# An antibody Fv against U-scoloptoxin(16)-Er7a, round by round

Our starting design was an antibody Fv that sat against the loops and strands of U-scoloptoxin(16)-Er7a, from the centipede Ethmostigmus rubripes. Its heavy chain (HC) made most of the contact, with some help from the light chain (LC). Nothing here was measured in a lab: every structure and every outcome came from computer prediction.

Here is the target: WLSIGKIAIKDGKCDPKNGNLYAIGEKWYNDEDCFEITCVQGDKGSVAQQVASCPVHAVKPGCELVFPGGTYPKCCPYYECPNS

And here is the starting design: VH: QVQLVQSGAEVKKPGASVKVSCKASGYTLDILYYHWVRQAPGQGLEWMGRIGLSDGKTKYAPRLQDRVTMTRDTSTSTVYMELSSLRSEDTAVYYCARTKANNVIKYWGQGTTVTVSS VL: DVVMTQSPLSLPVTLGQPASISCKSSQSLLDSKGNNLLHWFQQRPGQSPRRLIYKASNRSSGVPDRFSGSGSGTDFTLKISRVEAEDVGVYYCMQNFQLPYTFGQGTRLEIK

Residues are numbered sequentially along each chain, not by an antibody scheme.

Let's walk across the interface. CDR-H1 covered a largely hydrophobic patch, with HC L29 on target P77, HC I31 among target H57, L65, P77 and Y79, and HC Y33 against target L65 and F67. In CDR-H2, HC D55 touched target V59 and hydrogen-bonded to Y79, while HC K57 reached the backbone of target C63.

CDR-H3 faced two acidic loop residues of the target, E32 and D33, through HC K100, A101 and N102, and laid HC N103 on target F67. LC R51 and Y54 also met target E32, and LC K33 contacted target P68.

Each round was compared with the parent, meaning the best design up to that point.

## 1. HC N102I

We begin in CDR-H3 with HC N102I, which underperformed the parent in silico. The asparagine had rested against target E32 and shared a backbone-to-backbone hydrogen bond with it. The variant could not be placed reliably, so we can only infer that a branched, greasy side chain suited this acidic loop poorly.

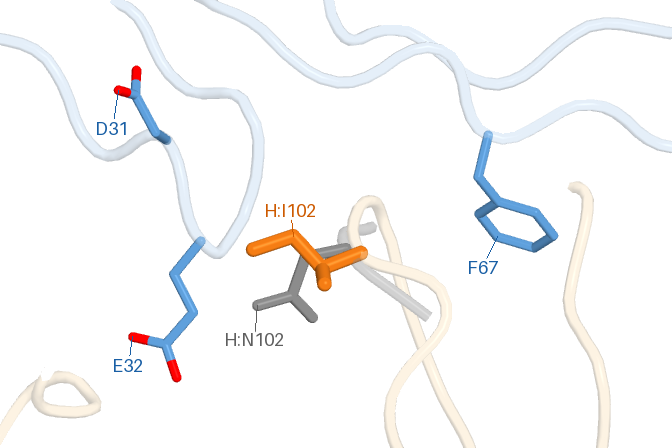
HC N102I near target D31, E32 and F67, with the old side chain in gray, the new one in orange and target residues in blue. Throughout, dashed lines are the polar contacts of just the one model drawn; the text follows the consensus of the predictions, so the two can differ.

## 2. HC A101S

Next door, HC A101S was predicted to diminish binding sharply. The alanine had lain against target D33 while its backbone bonded to that of E32. Serine adds only a hydroxyl, yet no dependable complex emerged. Perhaps that hydroxyl had to shed water without finding a partner in return.

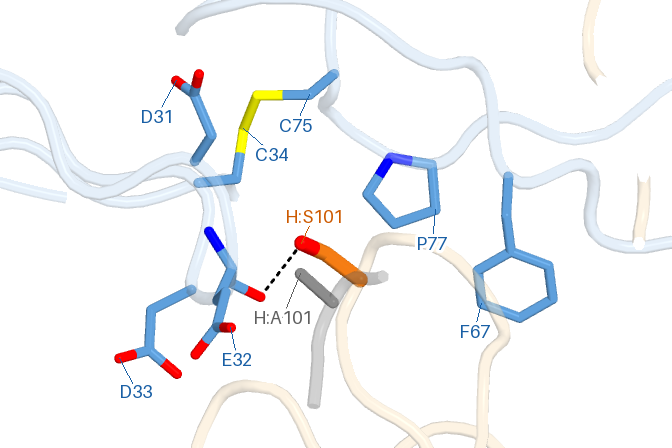
HC A101S among target residues including E32, D33, C34 and P77.

## 3. HC L32I and N103Y

With HC L32I in CDR-H1 and HC N103Y in CDR-H3, predicted binding was far weaker. Both original residues had faced target F67, the leucine grazing it and the asparagine resting on it. A tyrosine may have crowded that ring, but the variant's position was uncertain, and we cannot divide the blame between the substitutions.

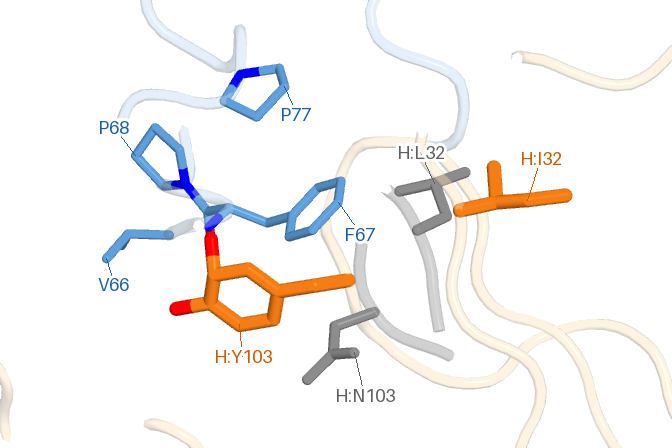
HC L32I and N103Y beside target V66, F67, P68 and P77.

## 4. HC Y33W

HC Y33W enlarged an aromatic residue in CDR-H1, and predicted binding was weaker. The tyrosine had lain across target L65 and F67. Tryptophan often suits such hydrophobic neighbours, but its wider double ring may not have fitted here. There was no trustworthy structure to check that against.

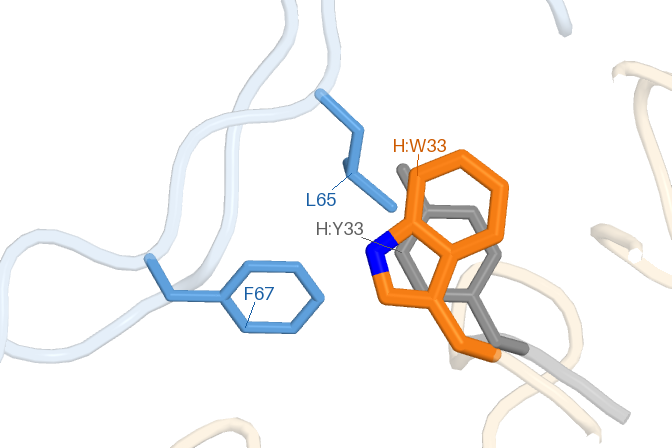
HC Y33W with target L65 and F67.

## 5. HC A101N

Back in CDR-H3, HC A101N underperformed by a wide margin in silico. Where alanine had sat closely against target E32 and D33, asparagine gave no clear binding arrangement. Taken with the serine, this suggested that polar side chains were unwelcome at the position.

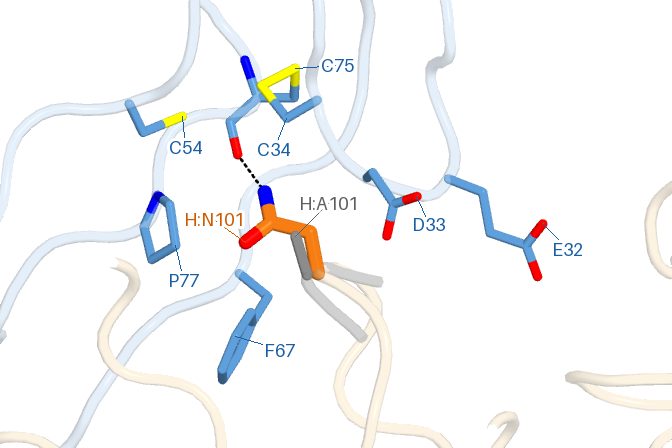
HC A101N with nearby target residues, including E32, D33, C34 and C54.

## 6. HC L32Y

HC L32Y, in CDR-H1, was predicted to diminish binding, so the starting design remained the parent. The leucine had only brushed target F67, and the tyrosine variant could not be positioned with confidence. The contacts don't explain this loss, although the leucine may have helped to shape its own loop.

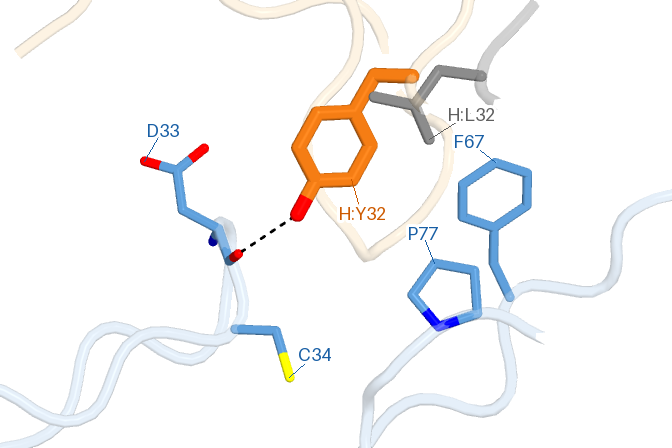
HC L32Y near target D33, C34, F67 and P77.

## 7. HC Y27F and I31F

HC Y27F and I31F put two phenylalanines into CDR-H1, and the pair outperformed the parent in silico. HC Y27 had made no lasting contact, whereas F27 lay against target F35, a strand residue. HC F31 kept the isoleucine's contacts with target L65 and P77 and exchanged H57 and Y79 for C54.

Around them, HC D30 picked up target V56, HC Y33 left target L65, and LC K33 lost its hydrogen bond to the backbone of target P68. The rings plausibly covered this nonpolar surface better, but neither substitution was tested alone. Both were carried forward.

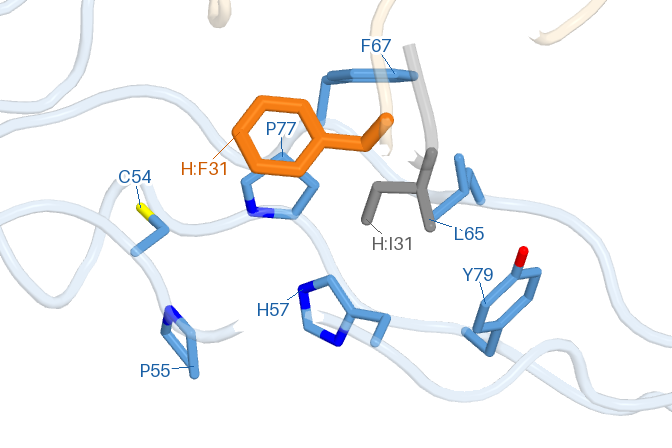
HC I31F among target residues including C54, H57, L65, P77 and Y79.

## 8. HC A101S

HC A101S came up again on the new parent, and predicted binding was much weaker. The alanine had still held the backbone of target E32 and touched D33, and serine again left the complex unresolved. Changing CDR-H1 had evidently done nothing to relax this preference in CDR-H3.

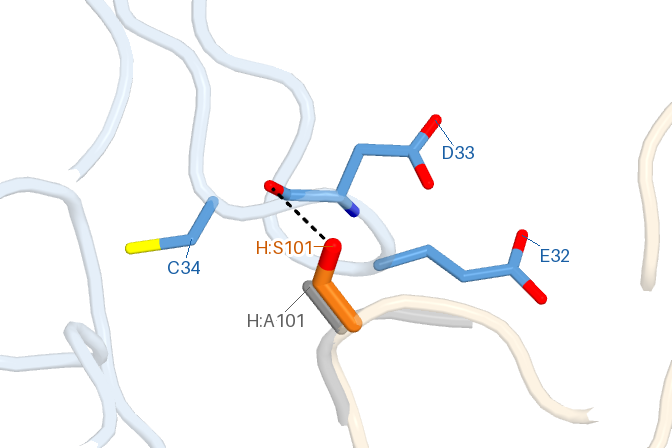
HC A101S next to target E32, D33 and C34.

## 9. HC N103M

HC N103M, in CDR-H3, underperformed heavily in silico. Since the asparagine had leaned on target F67, you might expect methionine, a common partner for aromatic rings, to do well. Yet it yielded no credible placement. The asparagine's short, polar side chain may have had a structural role beyond that contact.

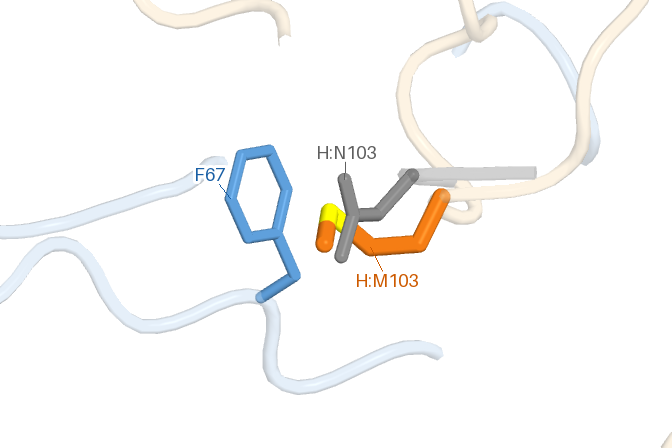
HC N103M beside target F67.

## 10. HC S54V

Over in CDR-H2, HC S54V left predicted binding essentially unchanged. The serine had just skimmed target V59, and the valine made no persistent contact. The position seemed too peripheral for extra hydrophobic surface to matter, and the parent kept its serine.

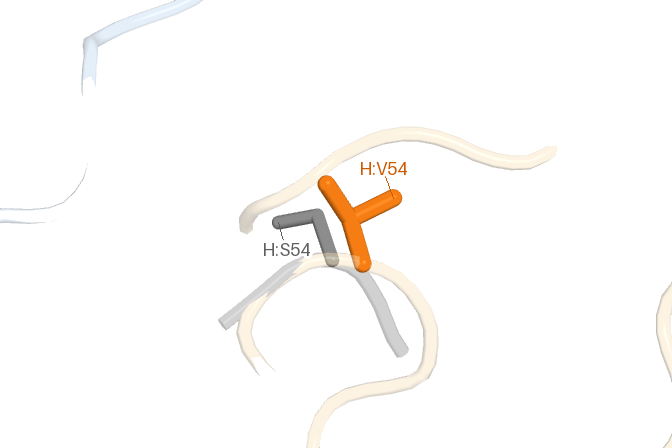
HC S54V, with no target residue near enough to be drawn.

## 11. LC Y54T

LC Y54T, a framework substitution, was predicted to diminish binding greatly. The tyrosine had pressed against target E32, the glutamate that also formed a salt bridge with LC R51. No reliable complex was obtained with threonine, which was probably too short to replace the ring. So a framework residue could matter as much as one in a CDR.

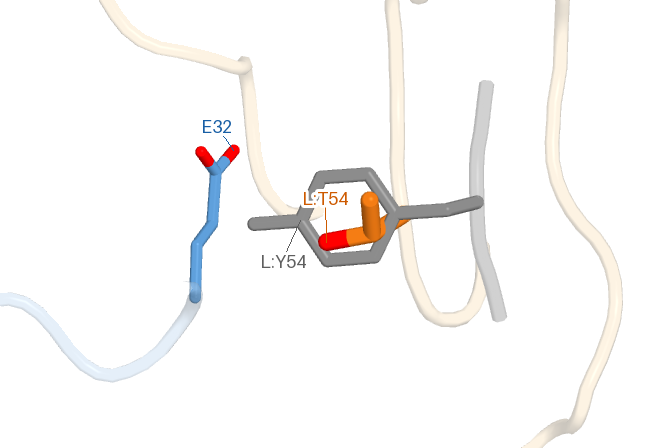
LC Y54T with target E32.

## 12. HC K57F

HC K57F, in CDR-H2, performed on a par with the parent in silico. In that parent, the lysine had hydrogen-bonded to the backbone of target K60 and C63. Phenylalanine gave up those bonds and settled against target V59. It looked like an even trade of polar for hydrophobic contact, and the lysine stayed.

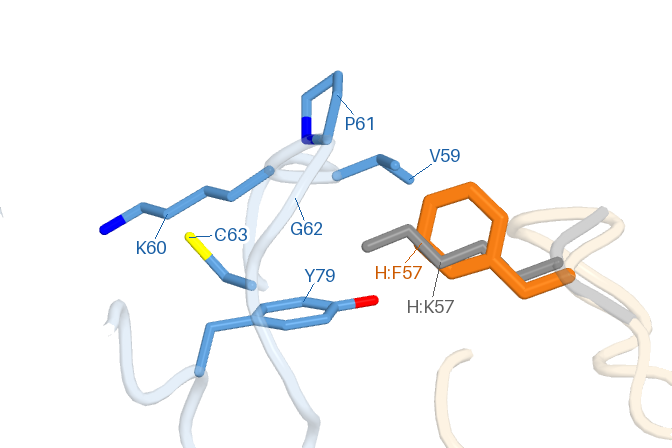
HC K57F near target V59 through C63 and Y79.

## 13. HC L29Y

With HC L29Y in CDR-H1, predicted binding was stronger. The parent's leucine had made only glancing contact with target D33. The tyrosine nestled against target D33, F35, S53 and C54, and hydrogen-bonded to the backbone of D33, C34 and C54. Its chemistry seemed to match the site, offering a ring for packing and a hydroxyl for exposed main-chain groups.

Nearby, HC T28 gained target F35 and HC Y33 regained target L65, while HC D30 and F31 let go of target V56 and C54, respectively. This variant became the parent.

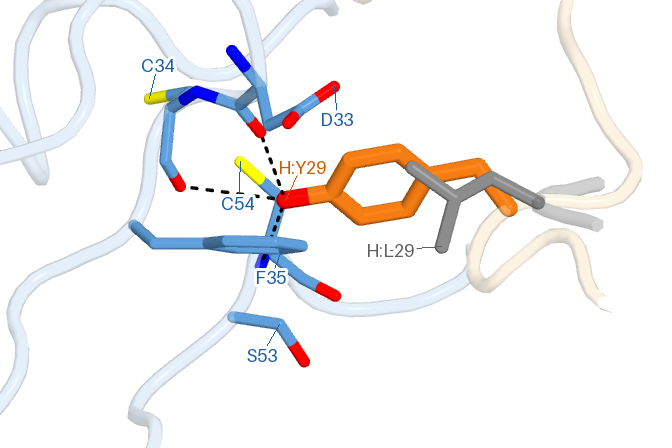
HC L29Y with target D33, C34, F35, S53 and C54.

## 14. HC K100R and A101M

Two CDR-H3 substitutions, HC K100R and A101M, together underperformed in silico. The lysine had touched target E32 and D33 and formed a salt bridge with D33, whereas arginine bridged to both. Methionine preserved the alanine's contacts and reached on to target C34, C54 and P77, so there was room for a longer nonpolar side chain.

Elsewhere, target L65 passed from HC Y33 to HC F31, HC D55 lost its hydrogen bond to target Y79, and HC N102 no longer packed against target E32. The local gains may have cost the wider fit, though we cannot say which substitution was responsible.

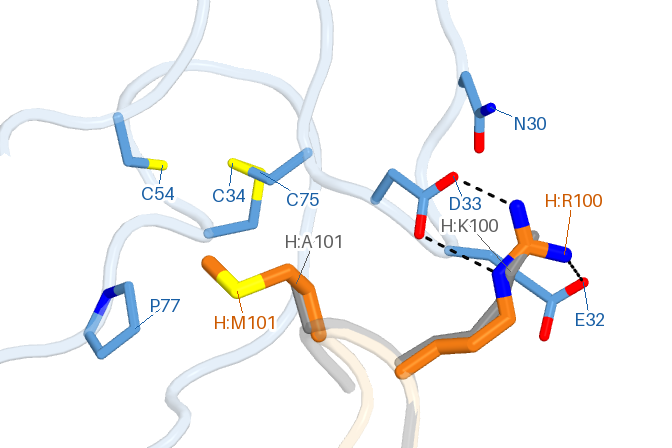
HC K100R and A101M among target residues including E32, D33, C34, C54 and P77.

## 15. HC K100T

HC K100T, also in CDR-H3, was predicted to boost binding. Threonine gave up the salt bridge to target D33 but still lay against both E32 and D33. The backbone of HC A101 gained a hydrogen bond to D33, and E32 acquired a salt bridge from HC K106 and a hydrogen bond from LC S60. HC N102 lost a hydrogen bond to E32, although their backbones stayed paired.

One reading is that the shorter side chain let the acidic loop settle among other partners. The threonine was carried forward.

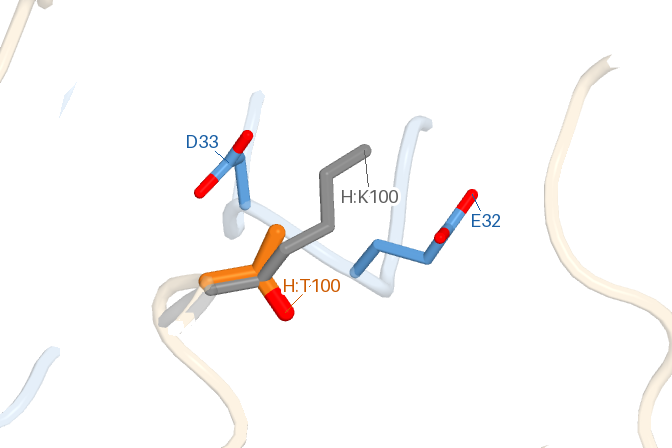
HC K100T beside target E32 and D33.

## 16. HC N103S

HC N103S shortened a CDR-H3 side chain, and predicted binding was far weaker. Serine still touched target F67, as asparagine had, and HC T100 even gained a hydrogen bond to the backbone of target E32. The losses were over in CDR-H2, where HC D55 lost its hydrogen bond to target Y79 and HC K57 its salt bridge to target E64. With both serine and methionine faring poorly, we might infer that asparagine helped set how the whole Fv sat.

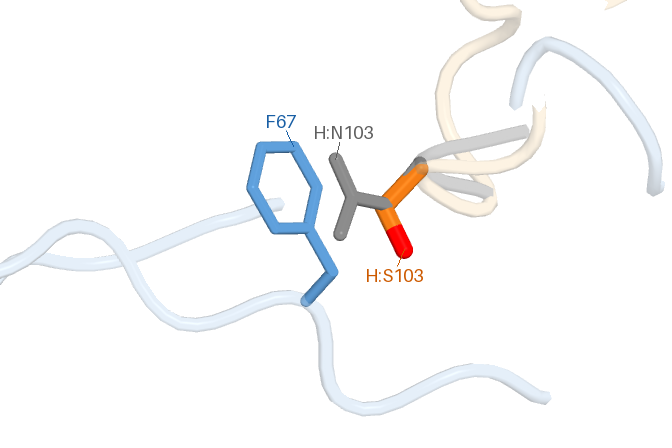
HC N103S next to target F67.

## 17. HC T28M and Y33M

The CDR-H1 pair HC T28M and Y33M underperformed the parent in silico and was not kept. HC T28 had rested on target F35, but M28 found no stable partner. HC Y33 had lain on target F67, while M33 merely grazed L65.

HC F27, D30 and F31 picked up target F35, V56 and L65, respectively. However, HC Y29 stopped packing against target D33, and HC D55 and K57 lost their hydrogen bonds to target Y79 and C63. Flexible methionines may have located the loop less precisely, but their separate effects are unknown.

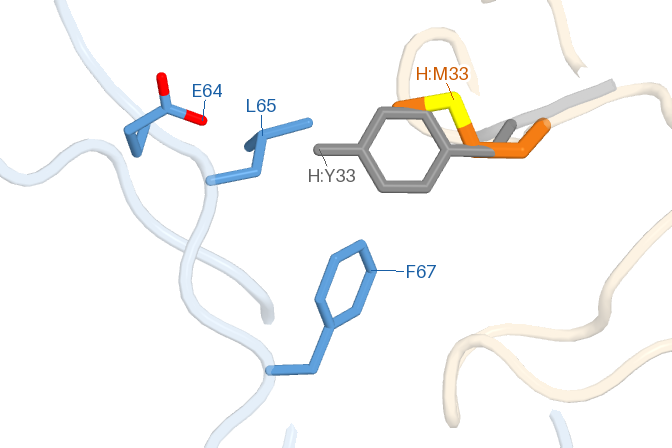
HC Y33M with target E64, L65 and F67.

## The overall best design

The best design was the one from round 15, carrying HC Y27F, L29Y, I31F and K100T with an unchanged light chain. It far outperformed the start in silico, and its interface was predicted with confidence.

Here is its sequence: VH: QVQLVQSGAEVKKPGASVKVSCKASGFTYDFLYYHWVRQAPGQGLEWMGRIGLSDGKTKYAPRLQDRVTMTRDTSTSTVYMELSSLRSEDTAVYYCARTTANNVIKYWGQGTTVTVSS VL: DVVMTQSPLSLPVTLGQPASISCKSSQSLLDSKGNNLLHWFQQRPGQSPRRLIYKASNRSSGVPDRFSGSGSGTDFTLKISRVEAEDVGVYYCMQNFQLPYTFGQGTRLEIK

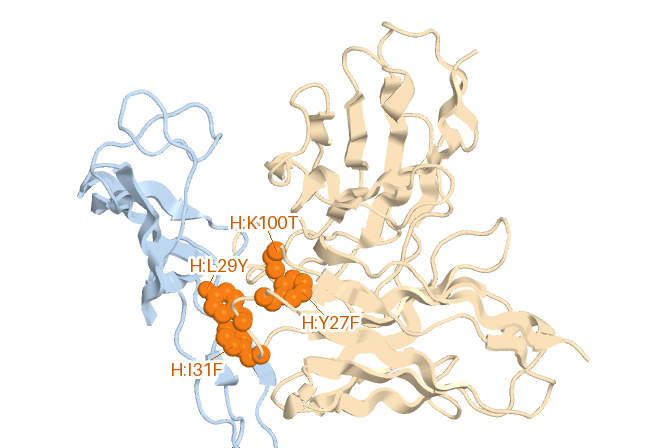
The whole final complex, with the target in pale blue, the binder in pale orange and the side chains that differ from the start as orange spheres.

## What this target wants from a binder

So what should you take home? In CDR-H1, the predictions favored aromatic residues: tyrosine at HC 29 to reach the backbone of target D33, C34 and C54, and tyrosine at HC 33 on target F67. Phenylalanines at HC 27 and 31 were favored as a pair, though only F31, on target P77, kept a steady contact in the final complex.

Around target E32 and D33, they favored threonine over lysine at HC 100, alanine at HC 101 and asparagine at HC 102, the last two bonding through their backbones. Positive charge came from HC K106 and LC R51, with the ring of LC Y54 alongside. HC 103, on target F67, did best as asparagine. In CDR-H2, HC 54 and 57 each tolerated a hydrophobic replacement, while the hydrogen bond from HC D55 to target Y79 was lost in several variants with weaker predicted binding.

Finally, the predictions argued against polar side chains at HC 101, isoleucine at HC 102, bulkier residues at HC 32 or 33, and giving up either the asparagine at HC 103 or the tyrosine at LC 54.